# Nanobody design against a Gulosibacter CHY-type domain-containing protein

The target was the CHY-type domain-containing protein of Gulosibacter sp. 10.

Target sequence: MGAMNERARRPPRVLGPTIDDETRCVHYHGPTDVIAIKFKCCDEYYPCHRCHEEAAGHPARQWPEREALEPAVLCGRCRRELPVLEYMAVSACPGCGARFNERCSLHYPLYFAFGPETIGGEGSGKINE

Starting nanobody, numbered sequentially like the target: QVQLQESGGGLVQAGGSLRLSCAASGSTSRINATGWYRQAPGKEREFVAGITRGGITAYADSVKGRFTISRDNDTVYLQMNSLKPEDTAVYYCAALVRRSRGDYRLHRYWGQGTQVTVSS

Computed backbone of the complex, before any changes:
């Protein structure tokens, strides 16, 4: 085997039962289910909390507020990392435009010890109420 | 690469104000987010405030209402008002950077820190 190139760029791996190359999994596989979350307990990406529960062999741990800038969200389409702060405030990937599932916000407490109210600068996006 | 230079620290009396600056140089177009962190003696470094390229901000609960983060071009500011002795710490700027157009990951770069001392 020639020089297997360390120059090849490699996206972060995603563990768990994915069903396609855009990180959809057996639990969530609609058109907008295109993100993966890095879990604080192991620093590995899984498509969802159920994937982690089933495959990881240890309990999940939340990201604390002091780590709001952690690059712990992965866009499954372009495979670029996003900071948690940015993910909570957007409805589509800033890098490639892939739309994110807005209902994922209902599951933030499974991943993060803080919510969208920690985000300052409430902009023109979604208005509370 | 990206280099970060903090400035604006110093000694101030409680109730006073300081404005910290974090000037970025190098490949600054690849900065995705910038944050301020602080570390007091004997304590862990903690997040204070952050701002993304798109202008989304976040603050630690301990500084909300007193501190404001903002950005003007390649410089990020932390306006610190109503300072308390417990705000005494070394303040560090950090940036999340995509090293090249094809890099999937964000890499964190740190400044050297600037001392803030709030006297009673």
């Amino acid at each position: 085997m020639g020089a297997m190139n360390e120059r090849a760029r490699r996206p972060p791996r995603v563990l768990g039962p994915t069903i396609d190359d855009e990180t959809r999994c057996v639990h969530y596989h609609g058109p907008t289910d295109v993100i993966a979350i890095k879990f604080k307990c192991c620093d590995e990406y899984y498509p969802c909390h159920r994937c982690h529960e089933e495959a990881a062999g240890h309990p999940a741990r939340q990201w604390p507020e002091r780590e709001a800038l952690e690059p712990a969200v992965l866009c499954g389409r372009c495979r670029r990392e996003l900071p948690v702060l940015e993910y909570m405030a957007v409805s589509a990937c800033p890098g490639c435009g892939a739309r994110f599932n807005e209902r994922c916000s209902l599951h933030y407490p499974l991943y993060f010890a803080f919510g969208p109210e920690t985000i300052g600068g409430e902009g023109s996006g979604k208005i509370n109420e | 690469q990206v280099q970060l230079q903090e400035s604006g620290g110093g000694l101030v009396q409680a109730g006073g104000s300081l404005r910290l600056s974090c000037a970025a140089s190098g490949s600054t177009s690849r900065i995705n987010a910038t944050g301020w962190y602080r570390q007091a003696p004997g304590k862990e470094r903690e997040f204070v405030a952050g701002i993304t390229r798109g202008g989304i901000t976040a603050y630690a609960d301990s500084v909300k209402g007193r501190f404001t983060i903002s950005r003007d071009n390649d410089t990020v500011y932390l306006q610190m008002n109503s300072l308390k002795p417990e705000d005494t710490a070394v303040y560090y700027c950090a940036a999340l950077v995509r090293r090249s157009r094809g890099d999937y990951r964000l890499h964190r770069y740190w400044g050297q820190g600037t001392q803030v001392t709030v006297s009673s």

Nothing here was measured: all structures and effects on binding are predictions.

## Tyr104 to Glu, Arg105 to Phe

Changing Tyr104 to Glu and Arg105 to Phe seemed to hurt predicted binding badly. In the starting binder's CDR3, Tyr104 lay against target Arg9, Arg10, Pro11 and Arg79 and paired backbones with Glu81, while Arg105 touched Pro12 and Glu81. The mutant could not be placed reliably, so neither mutation could be singled out.

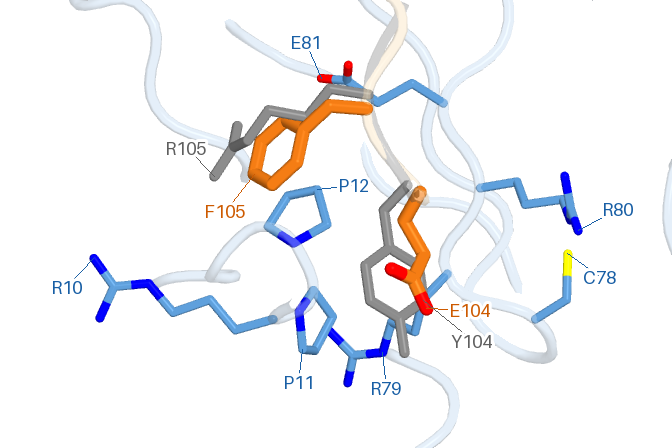
Tyr104 to Glu and Arg105 to Phe near target Arg10, Pro11, Pro12 and Glu81, with old side chains gray, new ones orange and target residues blue. Here and below, any dashes link polar atoms that lie close in one sampled model; the text goes by what most predictions agree on, which may be fewer bonds.

## Asn32 to Ser, Ala58 to Leu

With Asn32 to Ser and Ala58 to Leu, interaction with the target was predicted to be favoured. In CDR2, Ala58 had reached only target Leu85, whereas leucine added Glu65, Thr118 and Ile119, apparently filling a largely nonpolar patch. Binder Ile56 also gained contact with Ile119. In CDR1, Asn32 had grazed target Pro83 and Glu86, and serine made no lasting contact. This pair became the current lead.

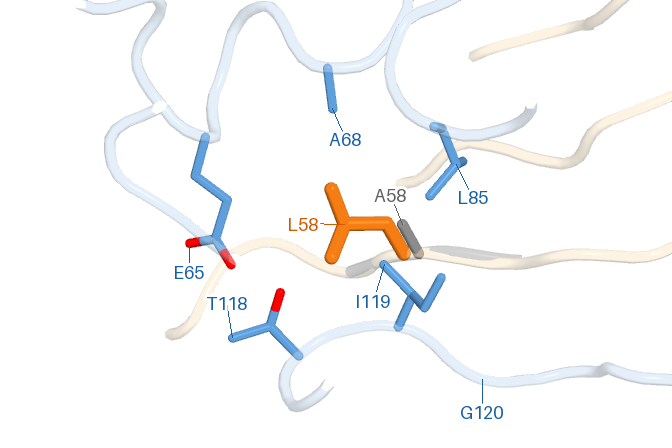
Ala58 to Leu among target Glu65, Leu85, Thr118 and Ile119.

## Leu58 to Glu, Leu96 to Tyr, Leu106 to Phe

After Leu58 to Glu, Leu96 to Tyr and Leu106 to Phe, engagement with the target likely faded sharply. The binder docked differently, with Glu58 out of the nonpolar patch and near the like charge of target Glu70. The CDR3 leucines had shared target Pro71 and Pro83, but their aromatic replacements lay over Leu85 and Ala89. Added charge or added bulk could have been responsible.

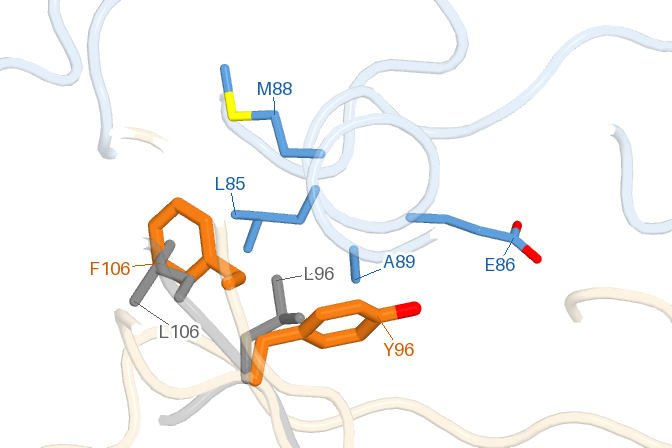
Leu106 to Phe and Leu96 to Tyr by target Leu85, Glu86, Met88 and Ala89, with the old binder overlaid on the new pose.

## Ile56 to Val, Arg98 to Tyr, Arg108 to Phe

The mutant with Ile56 to Val, Arg98 to Tyr and Arg108 to Phe had stronger predicted binding than the current lead. In CDR3, Tyr98 kept the contact with target Arg80 and the hydrogen bond to the Glu81 backbone, plausibly without arginine's charge repulsion. Phe108 traded a salt bridge with target Glu70 for contact with Leu69. Val56 kept target Leu85, Ala89 and Ile119 but not Glu122.

Elsewhere, binder Ser32 gained a hydrogen bond to target Glu86, and binder Arg101 lost its backbone bond to Arg80. All three mutations were carried forward, their separate shares unknown.

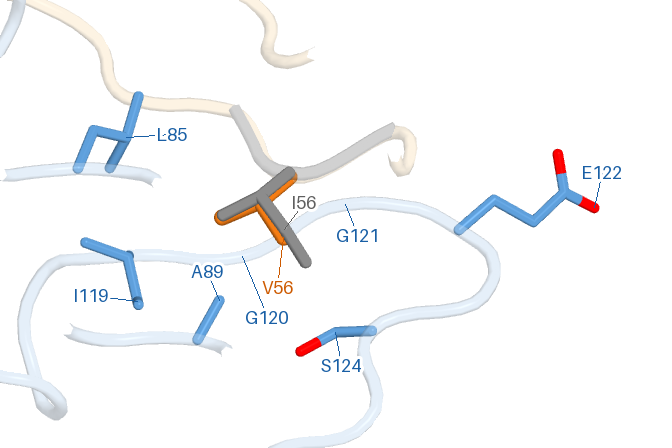
Ile56 to Val beside target Leu85, Ala89, Ile119 and Glu122.

## Gly35 to Pro

If Gly35 were changed to Pro, binding would probably be severely compromised. This CDR1 glycine only brushed target Leu69, and proline met it more fully, so the contacts did not explain the loss. Proline's rigid ring and missing amide hydrogen may have disturbed the binder's strand.

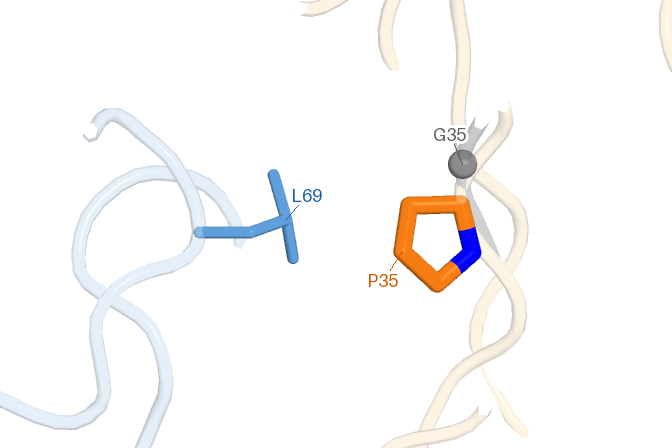
Gly35 to Pro next to target Leu69.

## Leu58 to Ser, Arg105 to Phe

Predicted binding after Leu58 to Ser and Arg105 to Phe deteriorated greatly. Small, polar Ser58 kept target Leu85 but lost Thr118 and Ile119. Phe105 retained target Pro12 and Glu81 and removed a like charge near Arg7, which made position 58 the likelier cause.

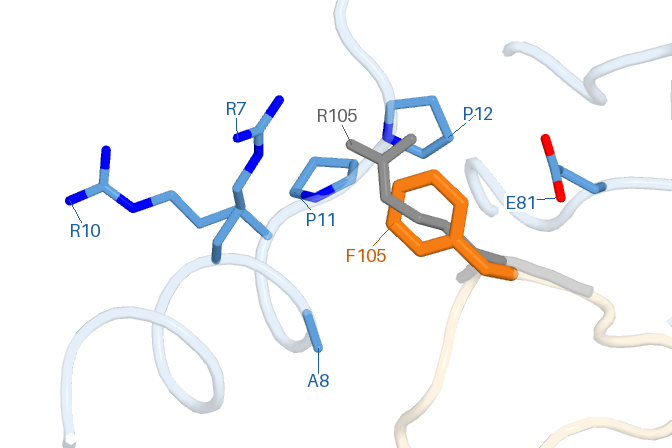
Arg105 to Phe near target Arg7, Pro12 and Glu81.

## Gly35 to Leu, Leu58 to Met, Tyr98 to Phe

Combining Gly35 to Leu, Leu58 to Met and Tyr98 to Phe seemed to do heavy damage to predicted binding. In an altered pose, Met58 moved to target Leu69 and Pro83, and Phe98 left Arg80 for a surface including Met88, Phe114 and Ile119. Leu35 found no stable partner. Together with the proline result, this hinted that position 35 had little room.

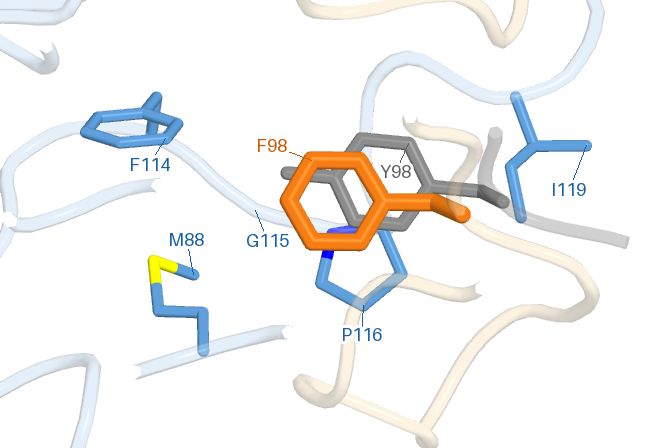
Tyr98 to Phe by target Met88, Phe114, Pro116 and Ile119, with the old binder superposed on the new pose.

## Leu58 to Ala

Under Leu58 to Ala, interaction with the target was predicted to be strongly disfavoured. Leucine had bridged target Leu85, Thr118 and Ile119, and without it no dependable pose emerged. Although the starting design had docked with alanine here, this single reversion showed that the current lead relied on leucine, presumably for its nonpolar reach.

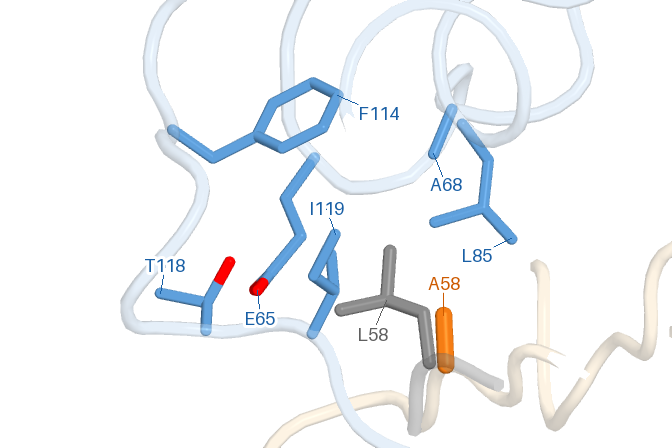
Leu58 to Ala near target Leu85, Thr118 and Ile119, with the mutant overlaid on the earlier design's pose.

## Tyr98 to Phe, Phe108 to Leu

With Tyr98 to Phe and Phe108 to Leu, engagement with the target likely faded. Phe98 still rested on target Arg80 but, lacking a hydroxyl, lost the hydrogen bond to the Glu81 backbone. Leu108 did not hold the contact with target Leu69. Either loss could have mattered.

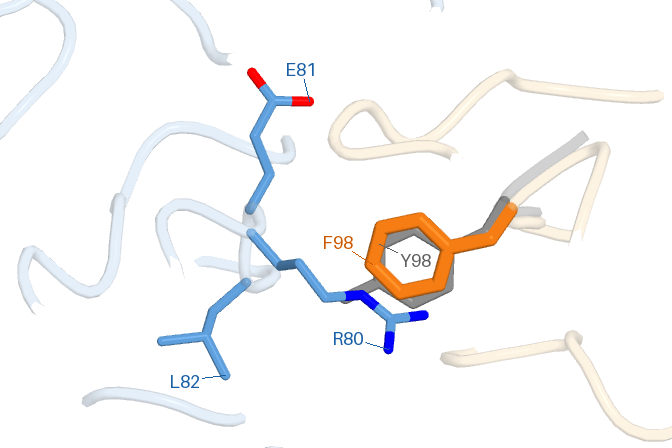
Tyr98 to Phe beside target Arg80, Glu81 and Leu82.

## Ser32 to Asp

The Ser32 to Asp mutant was predicted to bind on par with the current lead. Serine's hydrogen bond to target Glu86 gave way to a pairing of like charges, so the bond seemed to count for little. Serine was retained.

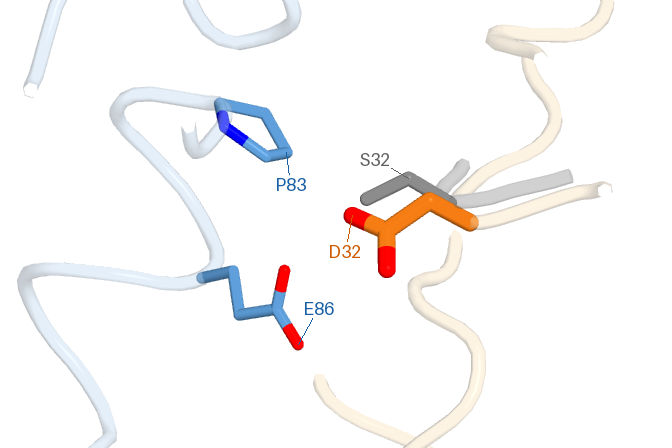
Ser32 to Asp near target Pro83 and Glu86.

## Gly54 to Tyr, Tyr98 to His, Phe108 to Tyr

If Gly54 to Tyr, Tyr98 to His and Phe108 to Tyr were made together, binding would probably be compromised. In CDR2, Tyr54 reached target Glu86 and Pro94, where glycine had had no regular partner. His98 preserved tyrosine's contacts, while Tyr108 left target Leu69 to hydrogen-bond with Glu70. Binder Arg101 regained its bond to target Arg80, and Ser32 lost its own to Glu86. These exchanges offered no clear explanation.

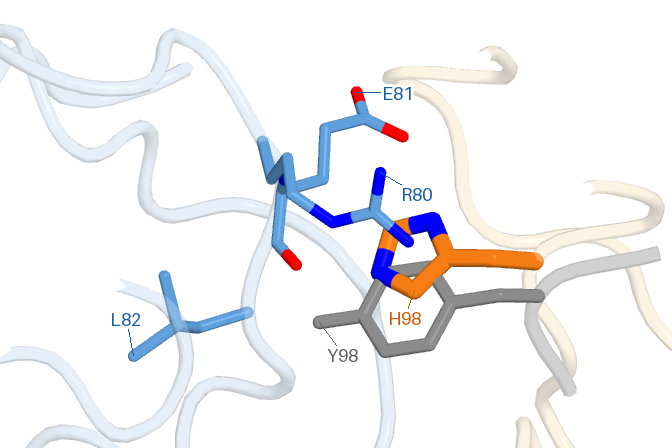
Tyr98 to His beside target Arg80, Glu81 and Leu82.

## Thr52 to Leu, Tyr98 to Ile

Modelled binding after Thr52 to Leu and Tyr98 to Ile deteriorated steeply. Thr52 in CDR2 had touched target Leu85 and Glu86, but the larger leucine kept only Glu86. Ile98 stayed against target Arg80 with no polar group for the Glu81 backbone. Binder Ser32, Val56 and Tyr104 also lost contacts, suggesting a generally poorer fit.

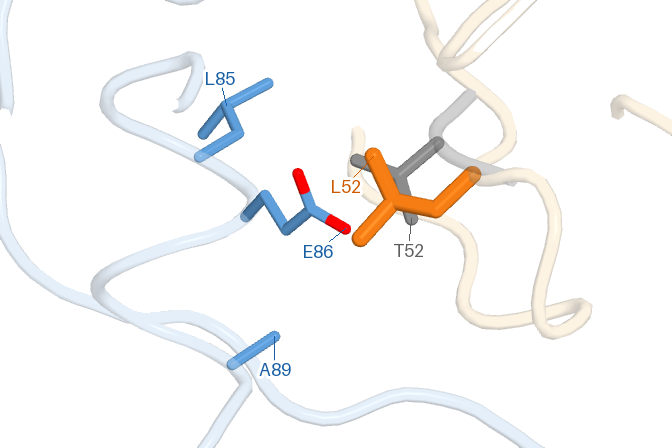
Thr52 to Leu near target Leu85, Glu86 and Ala89.

## Gly55 to Leu, Tyr104 to Met, Phe108 to Leu

Changing Gly55 to Leu, Tyr104 to Met and Phe108 to Leu seemed to hurt predicted binding. In CDR2, Leu55 turned a glancing contact into backbone hydrogen bonds with target Glu122 and Gly123. Met104 added a backbone bond to target Ala8 but lost Arg9 and Arg10, and Leu108 again missed Leu69. The new bonds apparently did not make up for losing the aromatic rings.

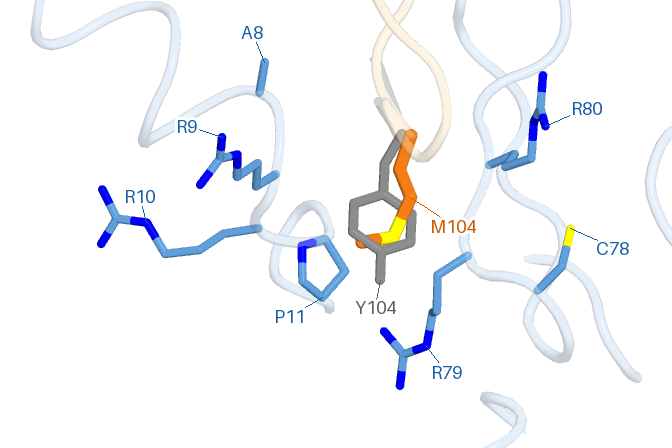
Tyr104 to Met among target Ala8, Arg9, Arg10, Pro11, Arg79 and Arg80.

## Tyr59 to Val, Tyr98 to Asn, Tyr104 to Trp

With Tyr59 to Val, Tyr98 to Asn and Tyr104 to Trp, interaction with the target was predicted to be disfavoured. Position 59 in CDR2 only skimmed target Glu65 either way. The short Asn98 hardly reached target Arg80 and lost the Glu81 bond, while Trp104 lost Arg80 and its backbone pairing with Glu81. Binder Leu106 also lost target Pro83, and Ser32 its bond to Glu86. CDR3 appeared to have loosened along the target strand.

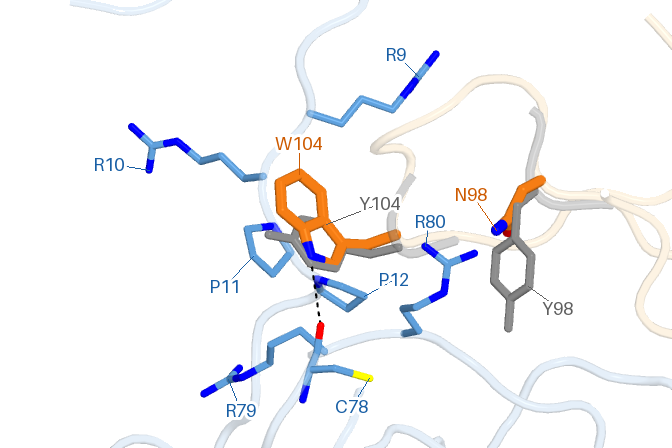
Tyr104 to Trp and Tyr98 to Asn near target Arg9, Arg10, Pro11, Arg79 and Arg80.

## Val56 to Ala

After Val56 to Ala, engagement with the target likely intensified. Valine had sat against target Leu85, Ala89 and Ile119, which alanine only grazed. Binder Leu58 also lost target Ile119, and Leu96 lost Pro83. The contacts did not account for the gain, though a smaller residue may have let CDR2 settle more easily. This mutant became the current lead.

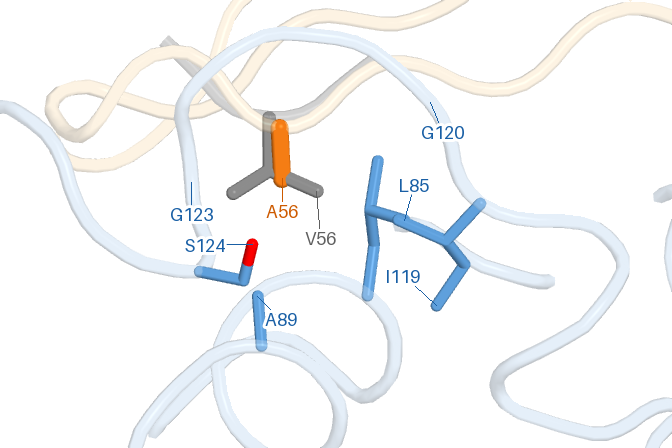
Val56 to Ala beside target Leu85, Ala89, Ile119 and Gly120.

## Tyr104 to Phe

The Tyr104 to Phe mutant had predicted binding about level with that of the current lead. Phenylalanine kept target Arg9, Arg10, Pro11, Arg79 and Arg80, along with the backbone pairing to Glu81. The ring, a good partner for arginine and proline, seemed to matter more than the hydroxyl. Tyrosine stayed.

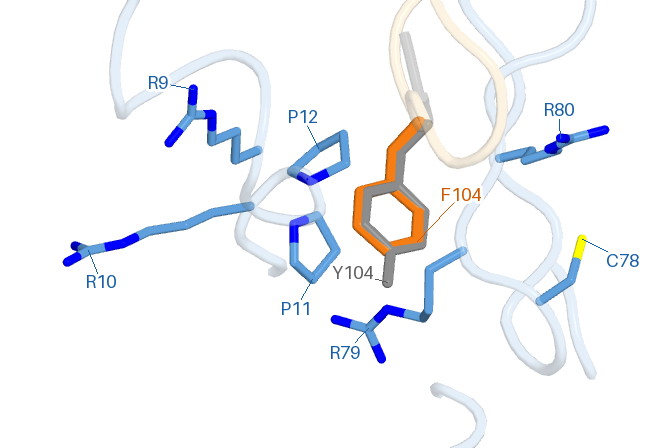
Tyr104 to Phe among target Arg9, Arg10, Pro11, Arg79 and Arg80.

## Leu58 to Ala, Tyr98 to Arg

If Leu58 to Ala and Tyr98 to Arg were both made, binding would probably be badly compromised. Ala58 kept target Leu85 but lost Glu65, Phe114 and Thr118. Arg98 retained the Glu81 bond while restoring a like charge beside target Arg80. The pose shifted, taking binder Tyr37 and Phe108 off target Leu69 and breaking the Ser32 bond.

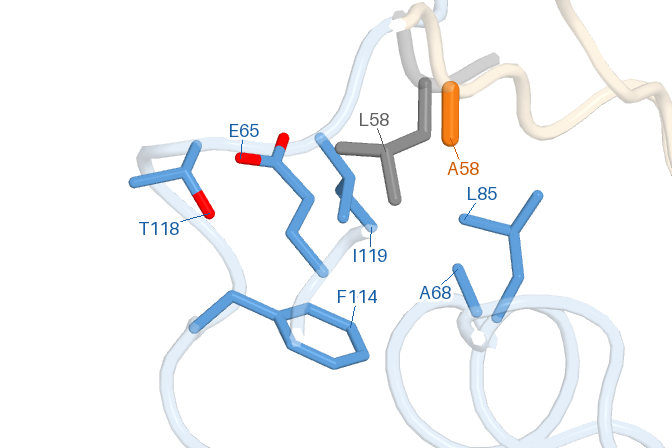
Leu58 to Ala near target Glu65, Leu85, Phe114 and Thr118.

## Gly50 to Arg

Predicted binding after Gly50 to Arg deteriorated drastically. This CDR2 glycine had lightly touched target Leu69 and Leu85, while arginine met Leu69 in a different pose. A long, charged side chain probably could not fit between those nonpolar residues.

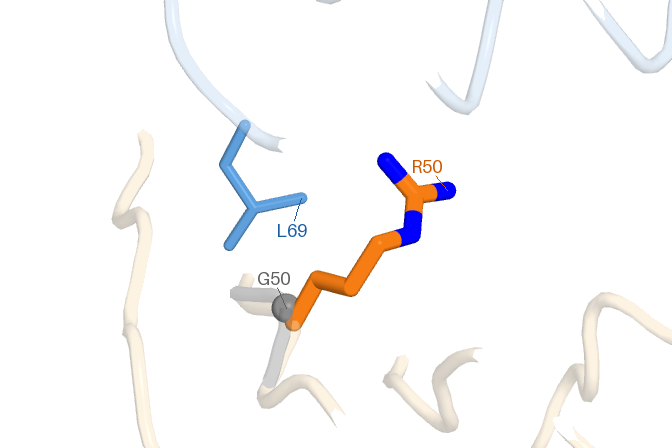
Gly50 to Arg by target Leu69, with the old binder overlaid on the new pose.

## The final design

The best design was the Val56 to Ala mutant, which differed from the start at Ser32, Ala56, Leu58, Tyr98 and Phe108. Its predicted binding was far better than the starting design's, and its interface was modelled with confidence.

Final sequence: QVQLQESGGGLVQAGGSLRLSCAASGSTSRISATGWYRQAPGKEREFVAGITRGGATLYADSVKGRFTISRDNDTVYLQMNSLKPEDTAVYYCAALVYRSRGDYRLHFYWGQGTQVTVSS

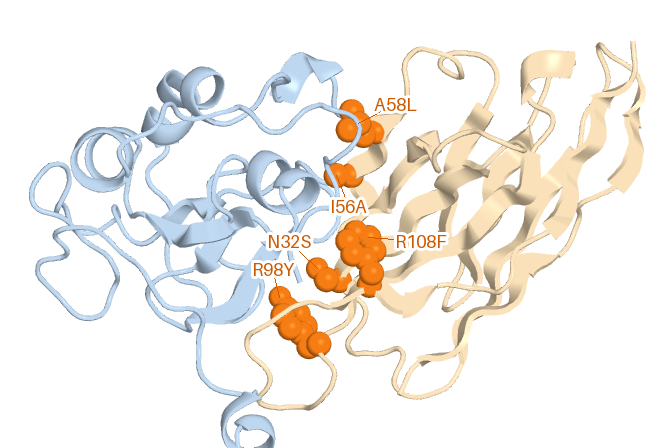
The final complex, with the target pale blue, the binder pale orange and the side chains changed from the start as orange spheres.

## What the target wanted from a binder

The predictions favoured leucine at binder position 58, against target Glu65, Leu85, Phe114 and Thr118. Every mutant that replaced it fared far worse, although only alanine was tested alone. Nearby, they preferred alanine to valine at 56, while binder Thr52 touched target Leu85 and Glu86, and Thr57 hydrogen-bonded to Gly120 and Gly121.

Along the target strand from Arg79 to Pro83, the favoured CDR3 had tyrosine or phenylalanine at 104, with Leu106 alongside and both bonding to Glu81. It also had Tyr98, whose uncharged ring lay on target Arg80 while the residue bonded to the Glu81 backbone. Binder Tyr37, Phe47, Leu96 and Phe108 gathered around target Leu69. Support for Tyr98 and Phe108 came only from combined mutations, and position 32 accepted serine or aspartate.

The predictions argued against replacing binder Gly35 or Gly50 with the larger residues tried, shrinking Leu58, or giving up the rings at 98, 104 and 108. Extra contacts alone did not ensure better predicted binding, and every mutant that moved the pose fared far worse.